The surface covered by the binder was a short, largely hydrophobic helix and its two more polar flanking loops, on a heat shock chaperone from Enterobacteriaceae. The binder was an 87-residue miniprotein. All structures were generated by a model, and the effects on binding were predicted from them rather than measured.

Target sequence: MRSAKEAEKALTPFIDRVKALLGERVKDVRLTHRLTDTPAIVSTDADEMSTQMAKLFAAAGQKVPEVKYIFELNPDHVLVKRAADTEDEAKFSEWVELLLDQALLAERGTLEDPNLFIRRMNQLLVS

Starting binder: MEAEYRDGELLLRARADLERKIMYLEVHFKGEVYRLEMYMSRDMRRHAERTAREMIRILLGVVAGDPNAVDEFMEKYREGARAARRQ

A model of the two together, with the target as the first chain:
């Protein structure tokens, strides 16, 4: 608790910066220490409709409200550390968008704009 | 404890895990597989076999397009989620 709480305090400006960038596109932004090899995930609250439930209801022709995700970042992952250390706002935005899309792709299996994700990935890899 | 319903390519399965307090639901529908998890309340765990059969009936309604079945599903889902928060 003490070490994790101290790390969260040090990263509060980073988390607030991510929240300001994403706004209402996510329900919340949090740190997570339960990941090892993954920089980020998205999750739902316990009473929120899961991604699989939403997909099934849609396949059955049911009306389904949009699922709001919690964006969870692994502060120990090098990609998250790079994003946190990025002062340039445009480059910061590209890092955050890449991390969010990576998490959404893992959760949903698809993206709204996979070509944009690929372009961002390539741009960041060469910089 | 497990309940199953199959009609051609449609498969509905519900399995209660009393140790984890989770009901696992599996739906094979229109060539896709959906794996759902829901927490079970104490009442659901006490009557796990009945609950599993009830979730199968509800899922049948969902895939048949009955909106009342979606409401019923969400009511059971939220009941389990509320119970999990108290644990």
């Amino acid at each position: 608790m003490r070490s994790a709480k101290e790390a969260e305090k040090a990263l509060t400006p980073f988390i607030d910066r991510v929240k300001a960038l994403l706004g209402e596109r996510v329900k919340d932004v949090r740190l997570t220490h339960r990941l090892t090899d993954t920089p980020a995930i998205v999750s739902t609250d316990a009473d929120e409709m899961s991604t699989q439930m939403a997909k099934l209801f849609a396949a059955a022709g049911q009306k389904v409200p949009e699922v709001k995700y919690i964006f969870e970042l692994n502060p120990d992952h090098v990609l998250v550390k790079r994003a946190a250390d990025t002062e340039d706002e445009a480059k910061f935005s590209e890092w955050v968008e890449l991390l969010l899309d990576q998490a959404l792709l893992a959760e949903r299996g698809t993206l709204e704009d996979p070509n944009l994700f690929i372009r961002r990935m390539n741009q960041l890899l060469v910089s | 404890m497990e309940a199953e319903y199959r009609d051609g390519e449609l498969l509905l399965r519900a399995r209660a895990d009393l140790e984890r307090k989770i009901m696992y639901l599996e739906v094979h529908f229109k060539g896709e597989v959906y794996r759902l998890e829901m927490y079970m309340s104490r009442d659901m765990r006490r009557h796990a076999e009945r609950t599993a059969r009830e979730m199968i009936r509800i899922l049948l309604g969902v895939v048949a397009g009955d909106p009342n079945a979606v409401d019923e599903f969400m009511e059971k889902y939220r009941e389990g989620a509320r119970a999990a928060r108290r644990q």

The target helix presented M53, L56, F57, A59 and A60, with A46 to M49 in the loop before it and Q62 in the loop after. Binder strands 3 and 4 covered the L56 side, helices 2 and 3 met F57, and helix 3 continued toward A46 and D47. Each round edited the parent, meaning the best binder so far.

Round 1 was K30R+L36F. Binder loop residue K30 grazed target A59, and L36 on strand 4 lay against target Q52 and M53. The pair was predicted to be neutral, so the parent stayed. R30 hydrogen-bonded to the A59 backbone and the larger F36 also reached target L56, but contacts lost by binder M74 and Y77 may have offset these gains.

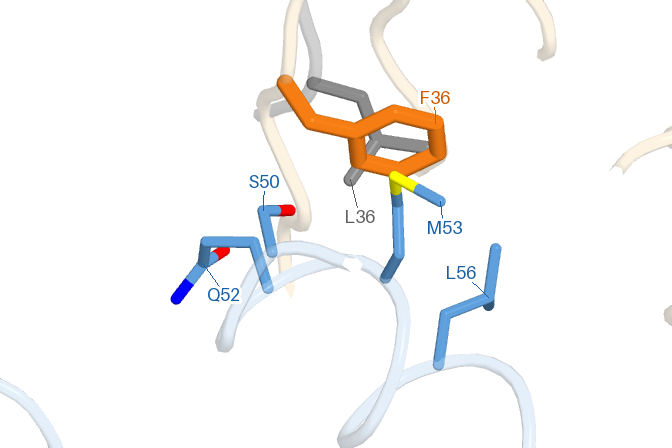
L36F, with the old side chain gray, the new one orange, and target Q52, M53 and L56 blue. In every panel, a dashed line is a polar contact in that particular model; the discussion ignores those that don't recur across predictions.

Round 2 tried V62L+G65Q. V62 on helix 2 rested on target F57 and made a backbone hydrogen bond to target Q62, while loop residue G65 skimmed target A60 and Q62. The edits were predicted to be strongly deleterious. The variant could not be placed reliably; leucine may have crowded F57, or the loop may have needed glycine's flexibility.

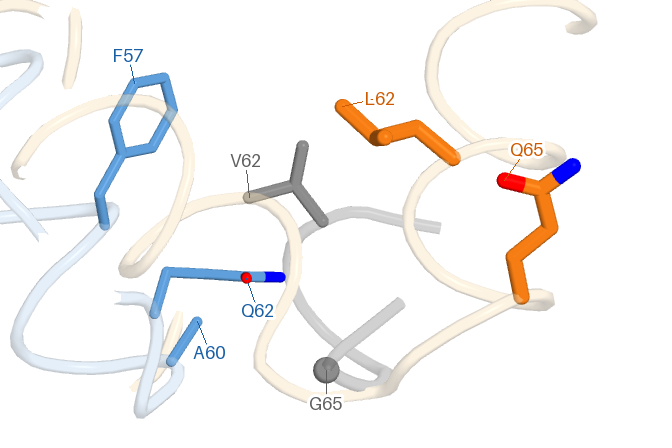
V62L+G65Q beside target F57, A60 and Q62.

In round 3, Y34G+G65I+R78K changed that glycine, a strand 4 tyrosine covering target K55 and L56, and a helix 3 arginine near target D47. This was predicted to impair binding severely. No dependable complex emerged, plausibly because glycine at 34 both uncovered L56 and weakened the strand.

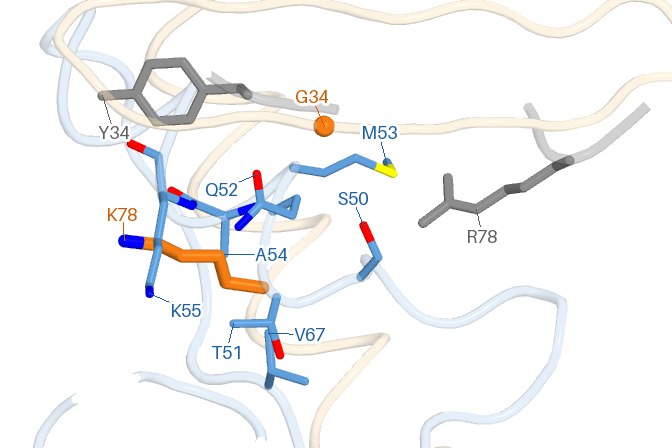
Y34G and R78K with target Q52, M53 and K55.

Round 4 made V27I+F29Y+G61R. On strand 3, V27 touched target L56 and F29 touched target A59 and A60; G61 on helix 2 just reached target Q62. The set was predicted to be harmful. Its placement was uncertain, but each edit added bulk where space may have been short.

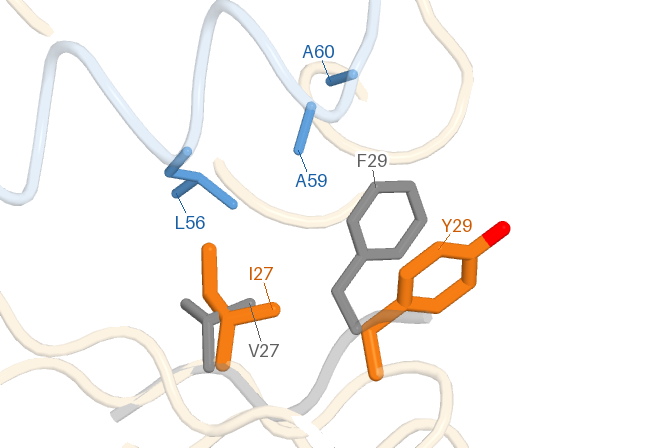
V27I and F29Y near target L56, A59 and A60.

Round 5, R35N+V62S+D66S, altered three residues with backbone hydrogen bonds: R35 on strand 4 to target Q52, and V62 and loop residue D66 to target Q62. It was predicted to be very harmful. With no trustworthy structure, one guess is that polar serine replaced valine poorly against target F57.

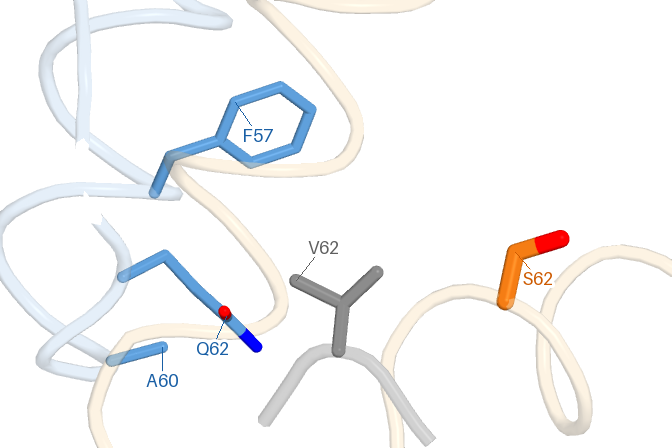
V62S beside target F57, A60 and Q62.

Round 6 combined V27A+Y34K+G65L, changing the loop glycine and two side chains that covered target L56. The prediction was strongly deleterious. New contacts were unresolved, although alanine and lysine would probably bury L56 less well than valine and an aromatic ring.

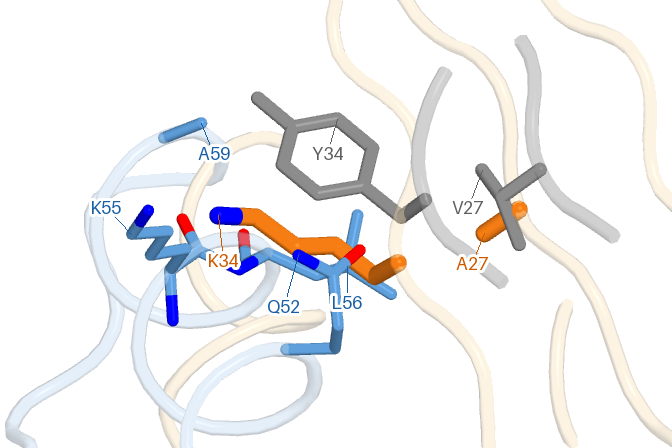
V27A and Y34K with target Q52, K55 and L56.

In round 7, K30R+V62A edited the lysine near target A59 and the valine on target F57. It was predicted to impair binding. The model settled on no clear arrangement; alanine may have left a gap beside F57 that nothing in this parent filled.

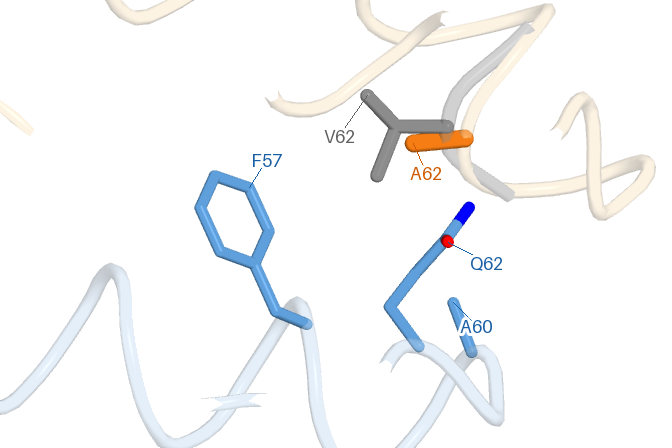
V62A near target F57, A60 and Q62.

Round 8 applied G61N+V62S to the end of helix 2, which faced target F57 and Q62. This was predicted to be highly deleterious. The binding geometry was uncertain, but the result again suggested that polar groups suited the F57 ring poorly.

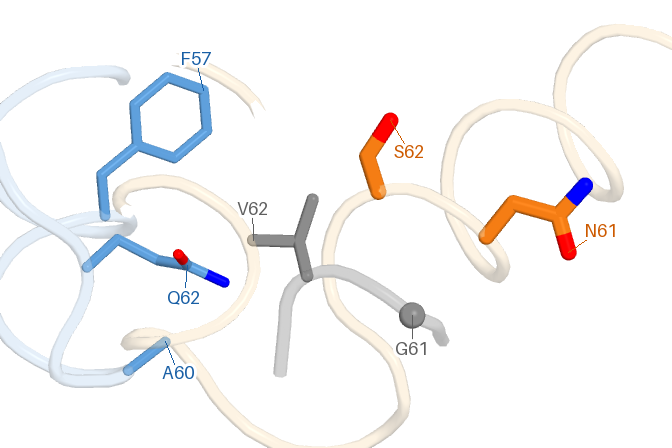
G61N+V62S with target F57, A60 and Q62.

Round 9 was L59Y+Y77S. Binder L59 on helix 2 grazed target L56, while Y77 on helix 3 hydrogen-bonded to the target A46 backbone and lay against D47 and M53. The pair was predicted to be harmless but was not kept. Y59 contacted target L56 and A60 and bonded to the L56 backbone, perhaps compensating for the faint contacts of S77 and a lost bond from binder D66.

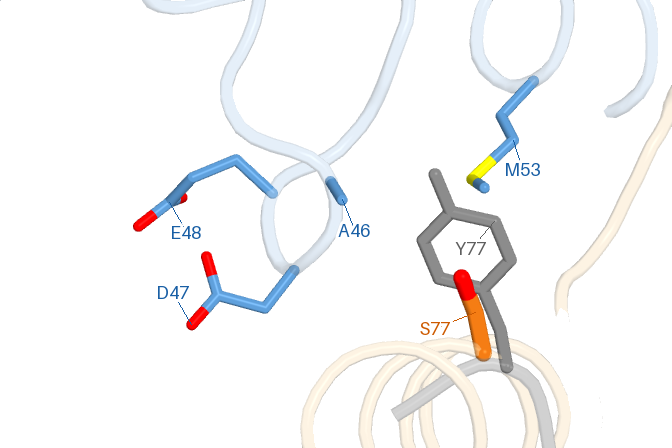
Y77S beside target A46, D47 and M53.

Round 10, D66I+R85M, replaced the aspartate bonded to target Q62 and a helix 3 arginine at the fringe of target D47. It was predicted to impair binding greatly. No reliable complex was obtained. Aspartate often stabilizes turns, so branched isoleucine may have distorted the loop.

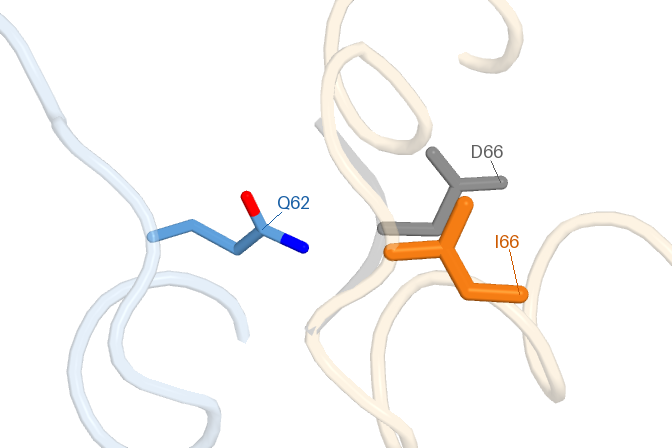
D66I next to target Q62.

Round 11 tested Y34F+V63W+R85K. Y34 covered target K55 and L56, V63 on helix 2 brushed target L56 and A60, and R85 brushed target D47. The trio was predicted to be deleterious. F34 and W63 both reached target A59, but binder F29 lost target A59 and A60, and binder R35 lost its hydrogen bond. The bulky tryptophan may have displaced existing contacts.

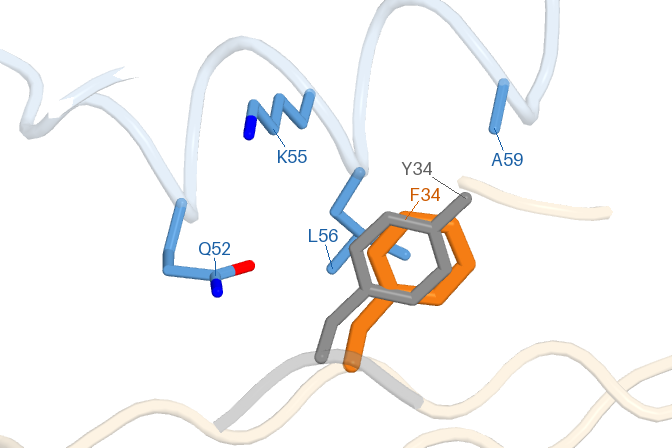
Y34F with target K55, L56 and A59.

In round 12, V63I+D66R changed the same valine and the aspartate bonded to target Q62. The prediction was harmful, and the starting design remained the parent. There were no dependable contacts to explain the result.

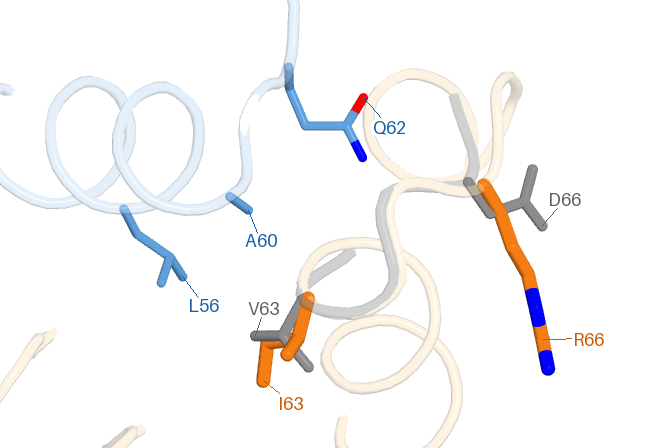
V63I+D66R near target L56, A60 and Q62.

Round 13 made L36P+Y77F, at the leucine on target Q52 and M53 and the tyrosine bonded to target A46. It was predicted to be neutral and was set aside. P36 retained only M53, while F77 lost the hydrogen bond but lay against target A46, D47, E48 and M53, suggesting that the hydroxyl was dispensable.

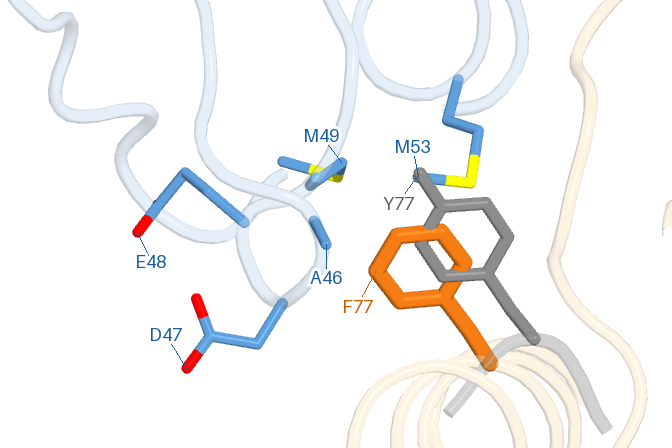
Y77F beside target A46, D47, E48 and M53.

Round 14 tried R35H+V62A+V70L. R35 bonded to target Q52, while V62 and helix 3 residue V70 both met target F57 and Q62. The set was predicted to be strongly beneficial and became the parent. H35 kept the backbone bond, A62 still touched F57, and L70 added target M49 and a backbone hydrogen bond to Q62; binder R78 also engaged target D47. The longer leucine may have filled space left by alanine, which would explain the contrast with round 7, but no edit was isolated.

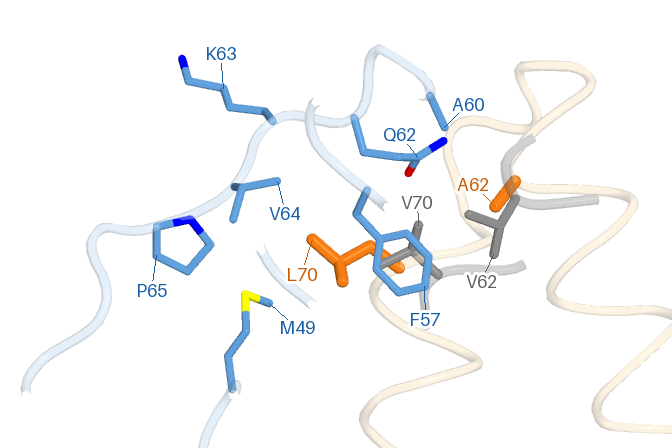
V62A and V70L with target M49, F57 and Q62.

Round 15 was K30R+Y77K. K30 grazed target A59, and Y77 now bonded to the target A46 and E48 backbones and touched A46, D47 and M53. The pair was predicted to improve binding and was carried forward. R30 bonded to the A59 backbone, K77 held only A46, and binder F29 and M74 gained target L56 and M53 respectively, although binder L70 and R78 lost hydrogen bonds. A positive charge may have suited the acidic D47 and E48 loop.

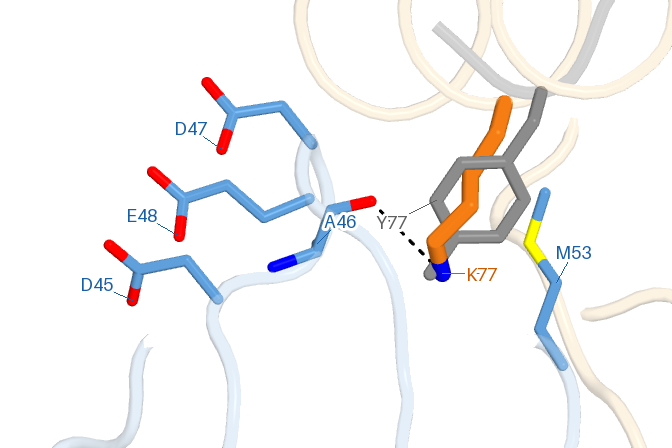
Y77K near target A46, D47, E48 and M53.

Round 16 applied A62Q+D66L to this new parent, at the alanine on target F57 and the aspartate bonded to target Q62. It was predicted to be very harmful. The complex was poorly defined; a long polar residue beside F57 and a hydrophobic one in the loop were both plausible causes.

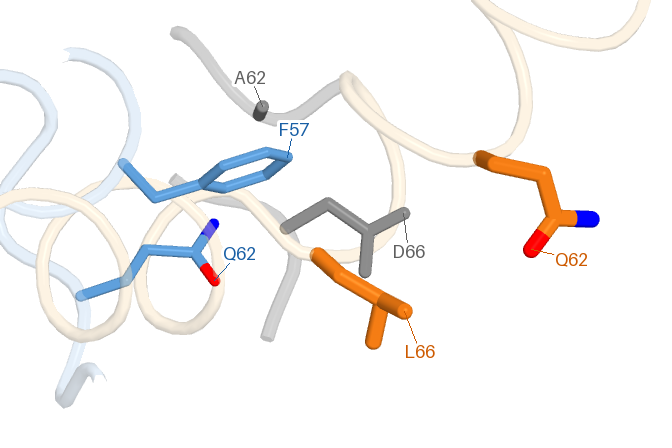
A62Q+D66L beside target F57 and Q62.

In round 17, L36Y+D66P changed that aspartate and the leucine on target Q52 and M53. The edits were predicted to impair binding severely. P66 kept the backbone bond, but Y36 traded Q52 for target S50, and binder H35 lost its bond to Q52. Tyrosine may have pushed the strand away, though the similar phenylalanine was tolerated in round 1, so proline may share the blame.

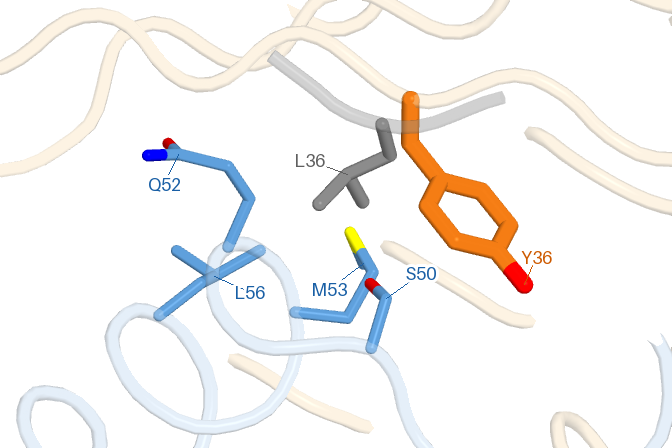
L36Y with target S50, Q52 and M53.

Round 18 combined A62N+V63L+M74H. A62 touched target F57, V63 skimmed target A60, and M74 on helix 3 lay against target E48 and M53. This was predicted to be strongly deleterious. No credible placement resulted, perhaps because asparagine and histidine brought polar groups onto hydrophobic surface.

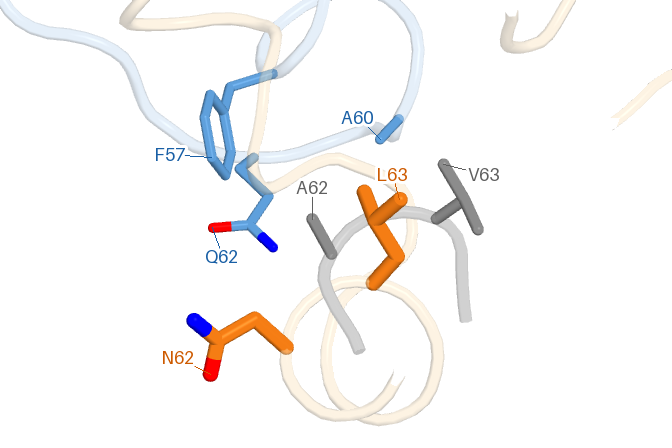
A62N and V63L near target F57, A60 and Q62.

Round 19 made L36Y+A69S+L70I. L36 contacted target Q52 and M53, A69 on helix 3 brushed target F57 and Q62, and L70 covered target M49 and F57. The prediction was again highly deleterious. Contacts could not be assigned; the tyrosine may have fitted badly, or isoleucine's earlier branch may have spoiled the fit at F57.

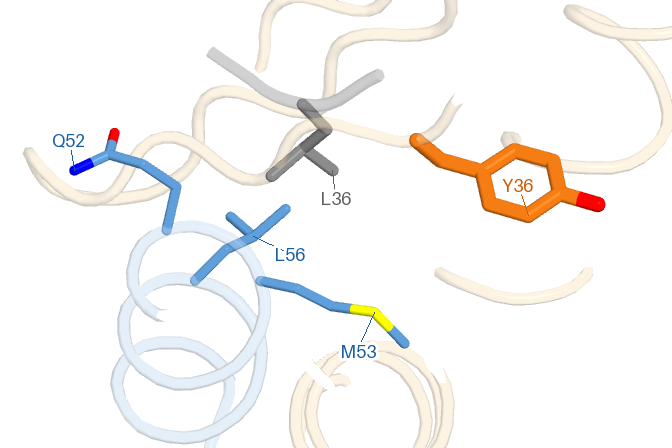
L36Y beside target Q52, M53 and L56.

The best design overall came from round 15 and carried K30R+R35H+V62A+V70L+Y77K. Its interface was modelled with confidence, and the edits together were predicted to improve binding greatly over the start.

Final binder: MEAEYRDGELLLRARADLERKIMYLEVHFRGEVYHLEMYMSRDMRRHAERTAREMIRILLGAVAGDPNALDEFMEKKREGARAARRQ

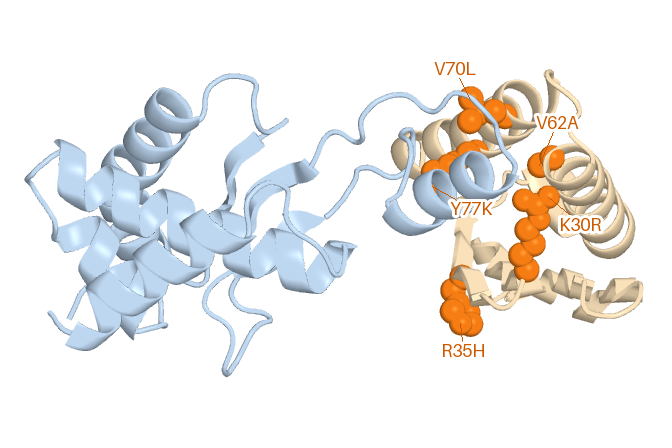
The final complex, with the target pale blue, the binder pale orange and side chains that differ from the start as orange spheres.

Against this target, the predictions favored close hydrophobic cover of the helix. Binder V27, F29 and Y34 enclosed target L56, binder L36, F73 and M74 met target M53, and binder A62, L70 and F73 surrounded target F57, where a small nonpolar residue at 62 with leucine at 70 fared best. At the rim, they favored hydrogen bonds involving backbone, from binder R30, H35 and D66 to target A59, Q52 and Q62. Basic side chains at binder 77, 78 and 85 suited the acidic loop, with R85 forming a salt bridge to target D47.

The predictions disfavored variants with polar or larger residues at binder 62, tyrosine at 36, no ring at 34, extra bulk at 61, 63 or 65, or any tested replacement of D66. Because edits always came in groups, these preferences were inferred from combinations rather than shown for single residues.